# A minibinder against a bacterial putative pre-16S rRNA nuclease

The binder covers a patch of this nuclease formed by several strands and a loop joining two of them, with helices and other loops around the rim. The surface mixes hydrophobic side chains with acidic ones and with backbone groups open to hydrogen bonding. The 77-residue binder meets it mainly through two helices.

Target sequence: MPEVRKILGIDYGTANLGLALADLETRMAFTYTTLRNDNQLVEKISAIIVKENIEKIIIGTPMHENQAGTLAVEKFGGMLTEKTGVSVEYQNEMFTTQSAQRNLIEKGEKRVSKQDDAEAARIILQEWLDKTYSV

Starting binder: DKYGKEFKVKLYYEFDPKTGNYIVRLEITAKIKNPPKQLEFYLKQLAQFDGGVFSMPKIMLKRLKKLISKVKELIAQ

Here is the predicted structure of the unmutated complex.
């Protein structure tokens, strides 16, 4: 069975994580799900990595987060690599959060369905795709 | 075999000189039972644009057209 190799985007939060997926052929990110940040988090993401054939993970890092917050994100990314062998990259969130949301917001439309964490992850992943594969 | 597959898509777009973006609308009618994982992945991706009005740069419109083509290709298999 041919399997689409995918890239996972993560918006890491203390209470919840947003997840998004993309592939390199279409280079369009979409929201996947939200997970609680609990003691089963790494196991759940490891299962998603296998299920979705993830080859790379992009984790958003806040530009001006305190040192404890930055260390938590990097510790989480390190645990994922150690457990799964999948490469992790970190993406600065400052430009990511505003750009994709502004470009994809519906005009004169019914209320946008919001999973804020998953949408943040989609924006992070889309900006990484645009930066990495600009053409 | 691919019994019950139906996929119709209409893509409308026009350039908005105020923003430099395209205003895009996508209408999807799909009746596909038990799609394979690869097709399901792209259908979910495409469904995010169904029924809405979007402002996007030319490169994103190009990617949306490619996504539509990928879905049609997989359905035709």
């Amino acid at each position: 069975m041919p399997e689409v190799r995918k890239i996972l985007g993560i918006d890491y939060g203390t209470a919840n994580l947003g997840l998004a997926l993309a592939d390199l052929e279409t280079r369009m990110a979409f929201t996947y799900t939200t997970l609680r940040n609990d003691n089963q988090l790494v196991e759940k993401i490891s299962a998603i990595i296998v299920k979705e054939n993830i080859e790379k993970i992009i984790i958003g890092t806040p530009m001006h987060e305190n040192q404890a917050g930055t260390l938590a994100v990097e510790k989480f990314g390190g645990m994922l690599t150690e457990k799964t062998g999948v490469s992790v990259e970190y993406q600065n969130e400052m430009f990511t959060t505003q750009s994709a949301q502004r470009n994809l917001i519906e005009k004169g439309e019914k209320r946008v369905s919001k999973q804020d964490d998953a949408e943040a992850a989609r924006i992070i992943l889309q900006e990484w795709l645009d930066k990495t594969y600009s053409v | 075999d691919k019994y019950g597959k139906e996929f119709k898509v209409k893509l409308y777009y026009e350039f908005d000189p105020k923003t430099g973006n395209y205003i895009v609308r996508l209408e999807i009618t799909a009746k596909i039972k038990n799609p394979p994982k690869q097709l399901e992945f792209y259908l979910k991706q495409l469904a995010q644009f169904d029924g809405g009005v979007f402002s996007m740069p030319k490169i994103m419109l190009k990617r949306l057209k490619k996504l539509i083509s990928k879905v049609k290709e997989l359905i035709a298999q």

All structures and outcomes here are computed predictions, not measurements. Each variant is made from the best design so far, called the current lead, and its substitutions are carried forward only if it improves on that lead.

## The first helix and a strand at the rim

Binder tyrosine 42, on the first helix, lies against target Asp23 and Thr26 and hydrogen-bonds to Asp23. By the model's reckoning, the tyrosine 42 to phenylalanine variant is about as good a binder as the starting design. The ring keeps both neighbors and adds target Val4, so the hydroxyl's bond appears dispensable.

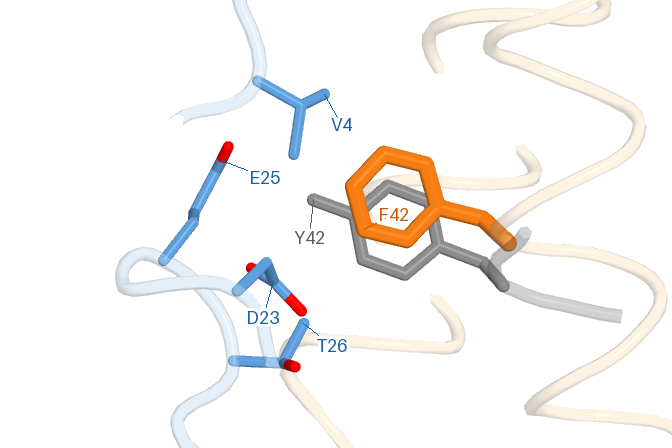
Tyrosine 42 (old side chain, gray) to phenylalanine (new, orange), with target Val4, Asp23 and Thr26 in blue. Each close-up shows one of several predicted models, with close polar atoms joined by dashes; a bond that most other predictions lack is treated as absent in the text.

On the binder's third strand, phenylalanine 54 only grazes target Leu104. The predicted effect of changing phenylalanine 54 to valine is roughly neutral. Valine brushes target Ile105 instead, suggesting that the large ring contributes little to the interface.

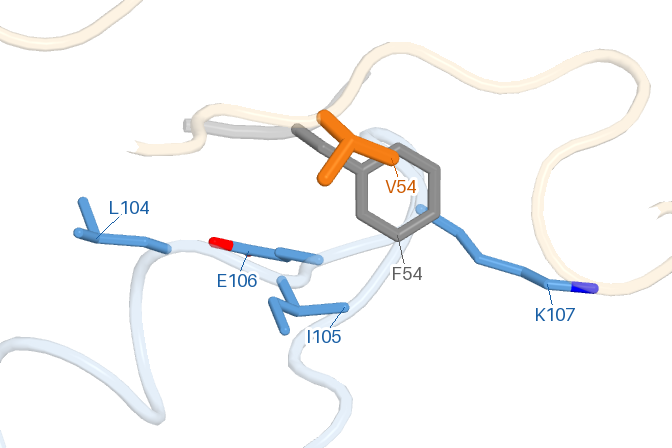
Phenylalanine 54 to valine, near target Leu104 and Ile105.

The next variant pairs aspartate 16 to lysine with lysine 37 to arginine. Binder Asp16, on the first strand, has no consistent target partner, while Lys37, on the first helix, just reaches target Lys51. The binder's modelled hold is essentially unchanged. Lys16 remains uninvolved, and Arg37 forms a salt bridge with target Glu3 and a hydrogen bond to the Lys51 backbone. Competition from water may limit their value.

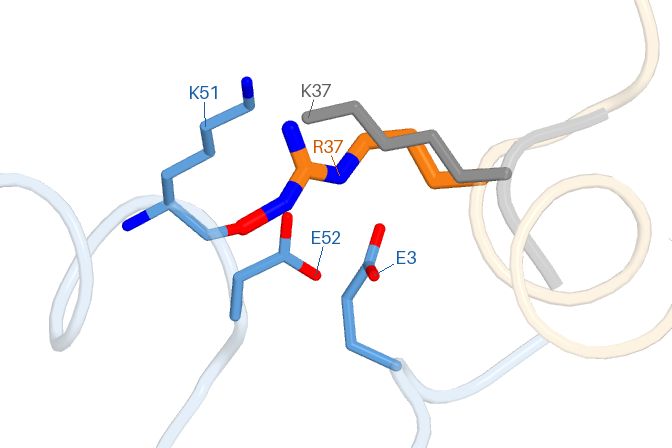
Lysine 37 to arginine, with target Glu3, Lys51 and Glu52.

Phenylalanine 54 to tyrosine adds a hydroxyl to the ring that skims target Leu104. Predicted affinity comes out about even with the current lead. Tyr54 rests against target Lys107, but since valine does equally well, this position appears tolerant.

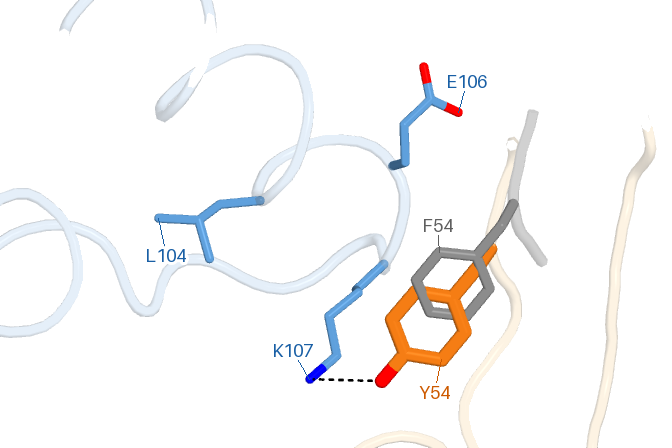
Phenylalanine 54 to tyrosine, near target Leu104 and Lys107.

Binder Phe41, on the first helix, sits among target strand residues Lys6, Leu21, Asp23 and Phe30, whereas Met56, on the third strand, hardly meets target Asn103. With phenylalanine 41 to tyrosine and methionine 56 to glutamine, the design is expected to bind about as strongly. Tyr41 keeps those neighbors, adds target Val4 and hydrogen-bonds to Asp23, while Gln56 makes no lasting contact. The site seems to accommodate either ring.

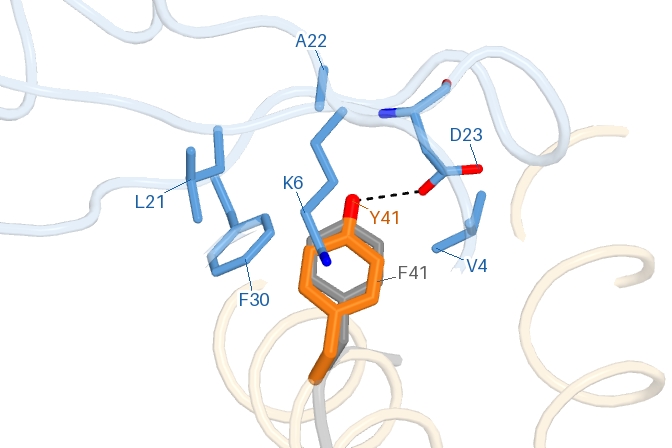
Phenylalanine 41 to tyrosine, among target Lys6, Leu21, Asp23 and Phe30.

## The second helix, the target loop and the C-terminal end

Leucine 64 to lysine alters a second-helix residue in light contact with target Met28. The model rates this variant a far weaker binder than the current lead and finds no reliable bound arrangement. So small a contact hardly explains the loss; the charge may disrupt the binder's own hydrophobic packing.

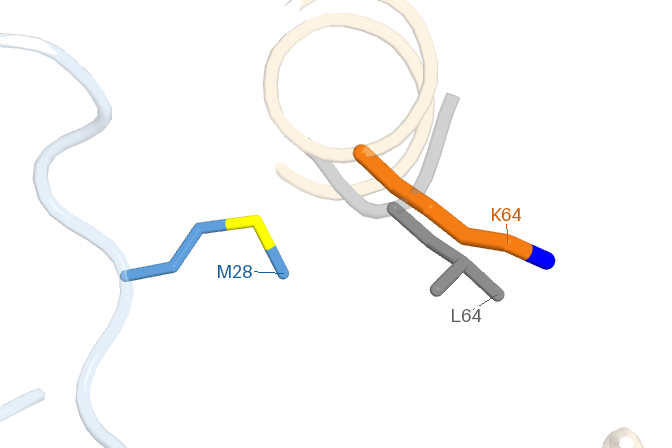
Leucine 64 to lysine, beside target Met28.

On the same helix, isoleucine 59 leans on the target's terminal Val135. The computed effect of isoleucine 59 to methionine is about neutral. Methionine only brushes target Asp130 and Ser134, so the Val135 contact probably matters little.

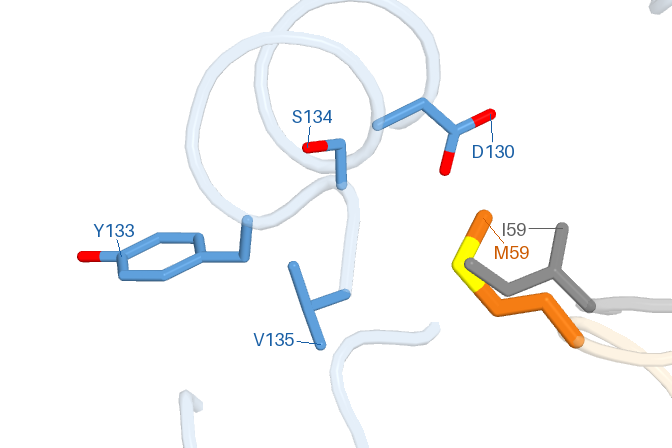
Isoleucine 59 to methionine, near target Asp130, Ser134 and Val135.

Isoleucine 59 to glutamate changes that neighbor of Val135 again, now with arginine 63 to leucine. Binder Arg63 lies along target Arg27 and Met28, forms a salt bridge with Asp130 and hydrogen-bonds to the Tyr133 backbone. The predicted hold is weaker, and the binder's placement is uncertain. Removing a positive charge while adding a negative one near Asp130 is a plausible cause, though the two effects cannot be separated.

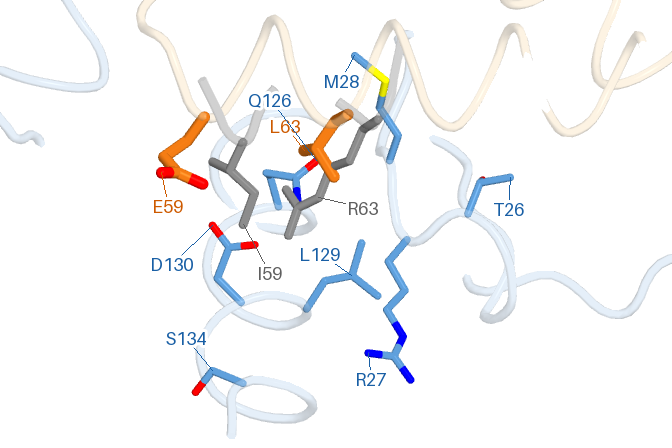
Arginine 63 to leucine and isoleucine 59 to glutamate, with target Arg27, Met28 and Asp130.

## Both helices across the target's strands and loop

Glutamine 38 to methionine and phenylalanine 41 to valine replace, respectively, a first-helix residue touching target Val4 and the ring among Lys6, Leu21, Asp23 and Phe30. Predicted affinity comes out far behind the current lead, with no dependable model of the complex. Valine is probably too short to fill the ring's space, although Met38 may share the blame.

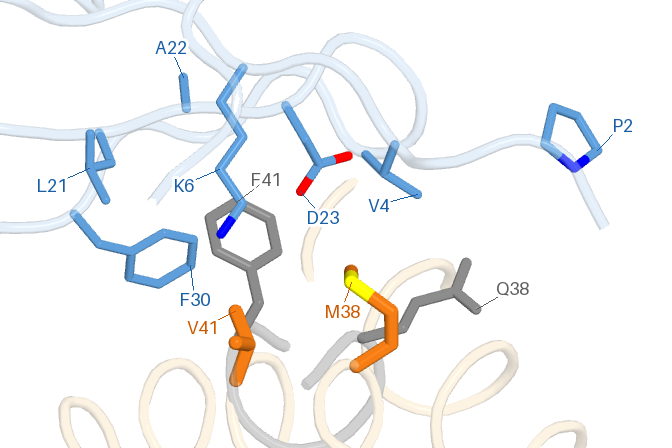
Phenylalanine 41 to valine and glutamine 38 to methionine, with target Val4, Leu21 and Phe30.

Binder Lys44, on the first helix, grazes target Phe30, and Leu67, on the second, presses against target Thr26 and Met28. With lysine 44 to arginine and leucine 67 to valine, the design is predicted to bind far more strongly, and it becomes the current lead. Arg44 forms a salt bridge with target Glu52, Val67 retains Thr26, and binder Gln48, Pro57 and Lys66 gain contacts with target Thr31, Asn103 and Thr26, respectively. Arginine's reach, a closer fit around the smaller valine, or both may be responsible.

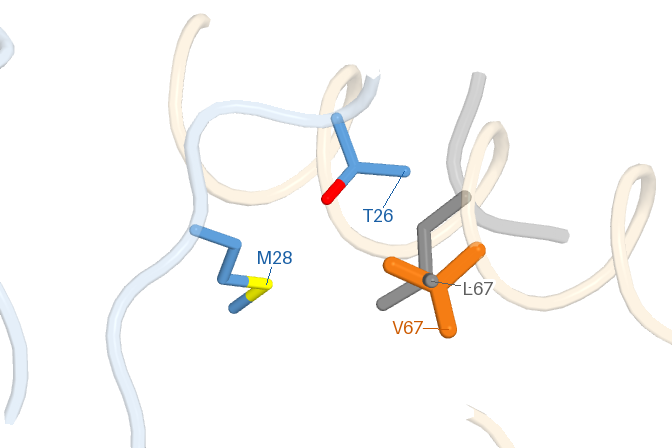
Leucine 67 to valine, beside target Thr26 and Met28.

In this lead, binder Phe41 touches target Val4 and Ala22 along with its earlier partners, and third-strand Val53 skims the target loop at Glu106 to Gly108. The variant combining phenylalanine 41 to aspartate with valine 53 to lysine is modelled as a far weaker binder. Its contacts cannot be assigned, but aspartate would plausibly leave hydrophobic surface uncovered and repel target Asp23. Lys53 may also contribute.

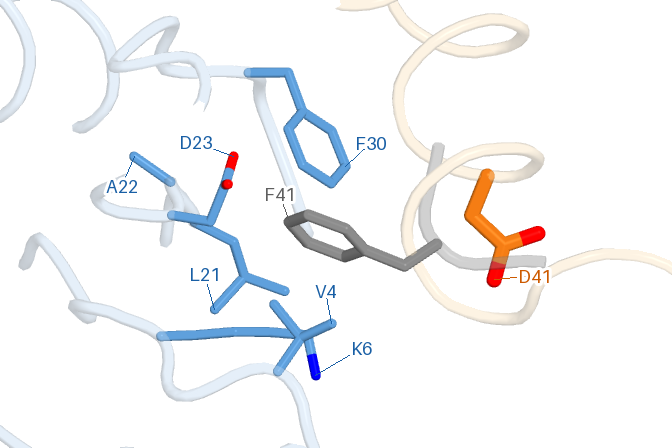
Phenylalanine 41 to aspartate, laid onto the earlier design's pose, with target Leu21, Asp23 and Phe30.

Binder Met60 and Arg63 both touch target Met28 from the second helix; Met60 also meets Gln126, and Arg63 pairs with Asp130. The predicted effect of methionine 60 to threonine with arginine 63 to phenylalanine is a large reduction in binding. No trustworthy complex emerges. Threonine may fall short of methionine's partners, and phenylalanine cannot supply the salt bridge.

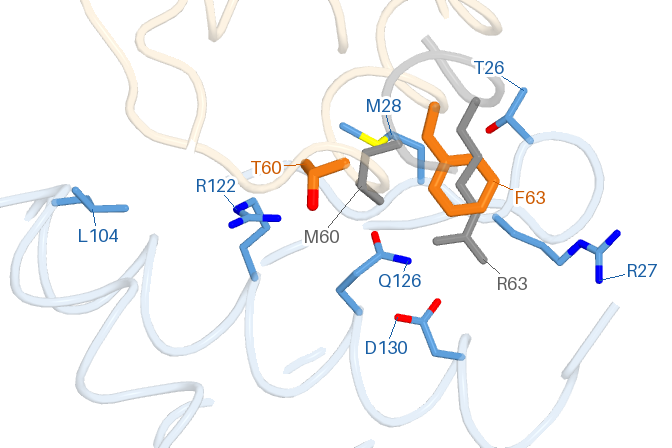
Arginine 63 to phenylalanine and methionine 60 to threonine, with target Met28, Gln126 and Asp130.

Phenylalanine 41 to methionine and arginine 44 to leucine replace the ring on the target's strands and the partner of target Glu52. The computed hold is weaker. Met41 still reaches target Val4, Lys6, Asp23 and Phe30 but misses Leu21 and Ala22, while Leu44 meets Phe30 and forms no salt bridge. Either loss could account for the decline.

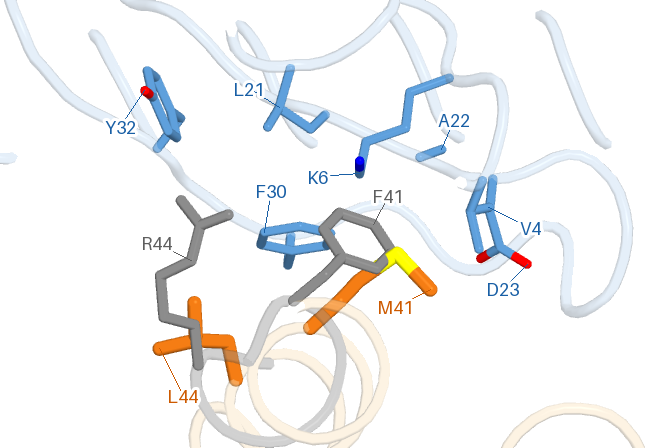
Phenylalanine 41 to methionine and arginine 44 to leucine, with target Leu21, Ala22, Phe30 and Tyr32.

Phenylalanine 41 to histidine and tyrosine 42 to aspartate change adjacent rings that both touch target Asp23. Modelled affinity falls far behind the current lead, and the binding geometry is unresolved. Histidine is smaller and more polar than phenylalanine, and Asp42 would bring a like charge toward Asp23, so both may fit poorly.

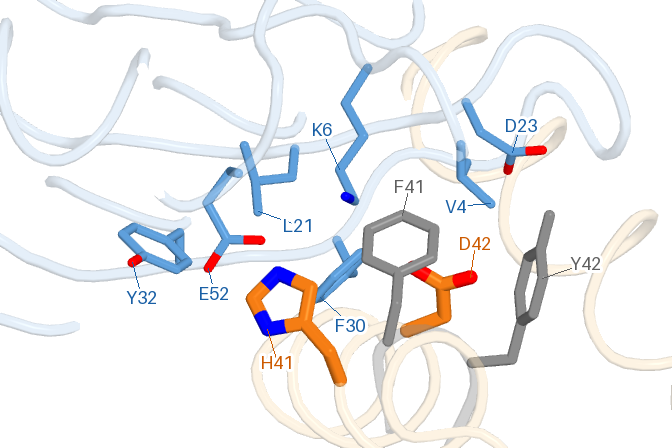
Phenylalanine 41 to histidine and tyrosine 42 to aspartate, laid onto the earlier design's pose, with target Leu21, Asp23 and Phe30.

Binder Phe49, on the first helix, contacts target Met28; Lys66, on the second, touches Thr26 and hydrogen-bonds to the Glu25 backbone. With phenylalanine 49 to isoleucine and lysine 66 to arginine, the design is expected to bind about as strongly. Ile49 shifts to target Phe30, and Arg66 keeps lysine's contacts, though close to the like-charged target Arg27. Preserving each side chain's character seems sufficient.

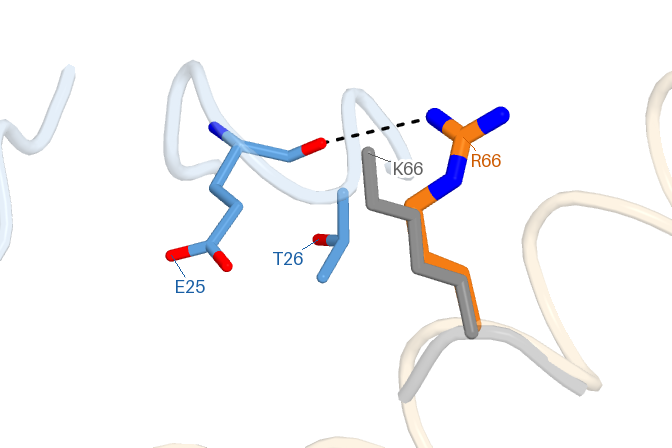
Lysine 66 to arginine, beside target Glu25 and Thr26.

Phenylalanine 41 to isoleucine and glutamine 45 to histidine alter two first-helix neighbors of target Phe30, of which Gln45 also hydrogen-bonds to the Met28 backbone. By the model's reckoning, this is a far weaker binder, with no settled position on the target. Branched isoleucine may be a poor stand-in for a flat ring, and histidine may miss the backbone bond.

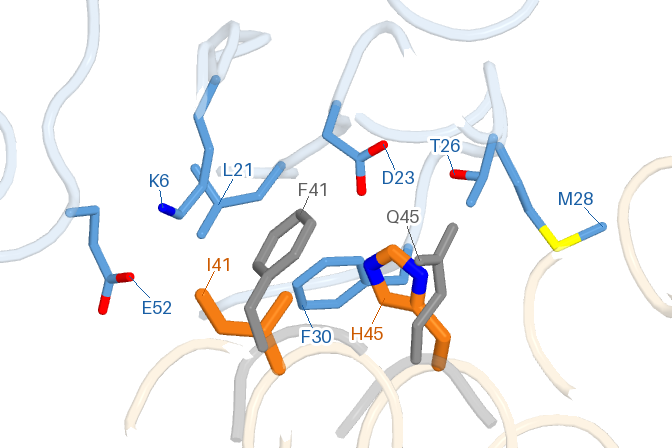
Phenylalanine 41 to isoleucine and glutamine 45 to histidine, with target Asp23, Met28 and Phe30.

## The second helix and the loops at the edge

Binder lysine 70, on the second helix, lies against target Glu25 and forms a salt bridge with it. The predicted effect of lysine 70 to leucine is an improvement, and this variant becomes the current lead. Leucine still touches Glu25, perhaps covering its hydrocarbon portion at a lower cost in displaced water. Elsewhere, binder Arg44 trades target Glu52 for Phe30 and the Thr31 backbone, and Gln45 replaces Tyr42 in bonding to target Asp23, so the gain may be partly indirect.

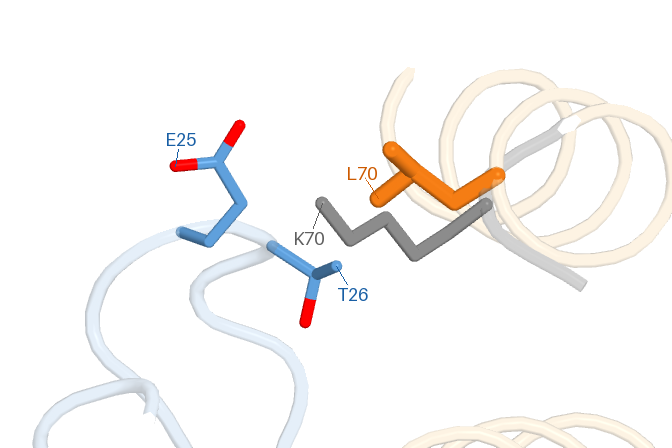
Lysine 70 to leucine, beside target Glu25 and Thr26.

Valine 53 to serine and valine 67 to leucine change one residue that grazes target Glu106 and another that now meets both Thr26 and Met28. The predicted hold is weaker, so the current lead stands. Ser53 remains marginal, Leu67 touches only Thr26, and binder Arg44 loses target Phe30 and Thr31. The bulkier leucine may shift the binder's seating, although an effect of serine cannot be excluded.

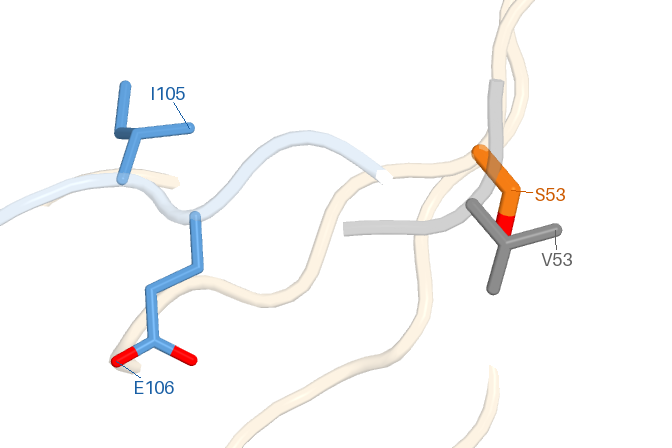
Valine 53 to serine, near target Ile105 and Glu106.

## The interface as a whole

The best design carries lysine 44 to arginine, leucine 67 to valine and lysine 70 to leucine. It is predicted to bind far better than the start, with a confidently modelled interface.

Final binder: DKYGKEFKVKLYYEFDPKTGNYIVRLEITAKIKNPPKQLEFYLRQLAQFDGGVFSMPKIMLKRLKKVISLVKELIAQ

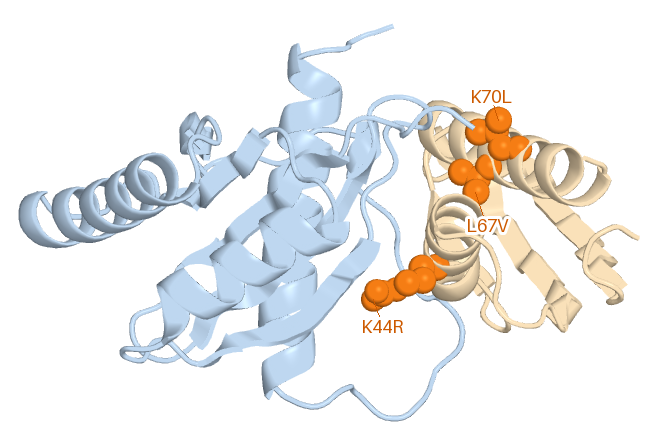
The final complex, with the target pale blue, the binder pale orange and side chains that differ from the start as orange spheres.

The predictions favor phenylalanine or tyrosine at binder position 41, over target Leu21, Asp23 and Phe30. Beside it, the favored design uses Arg44 and Gln45 to cover Phe30 while hydrogen-bonding to the target backbone. Its second helix places hydrophobic Met60, Leu64 and compact Val67 around target Met28, positive Arg63 against Asp130, and leucine at 70 against Glu25. Of these preferences, only those at 64 and 70 rest on single substitutions.

Binder positions 16, 37, 49, 54, 56 and 66 tolerate the replacements tried, and extra polar contacts at the rim bring no clear predicted gain. The predictions disfavor lysine at 64, along with combinations that remove the six-membered ring at 41, replace Arg63 with a hydrophobic residue, or put acidic side chains near target Asp23 or Asp130.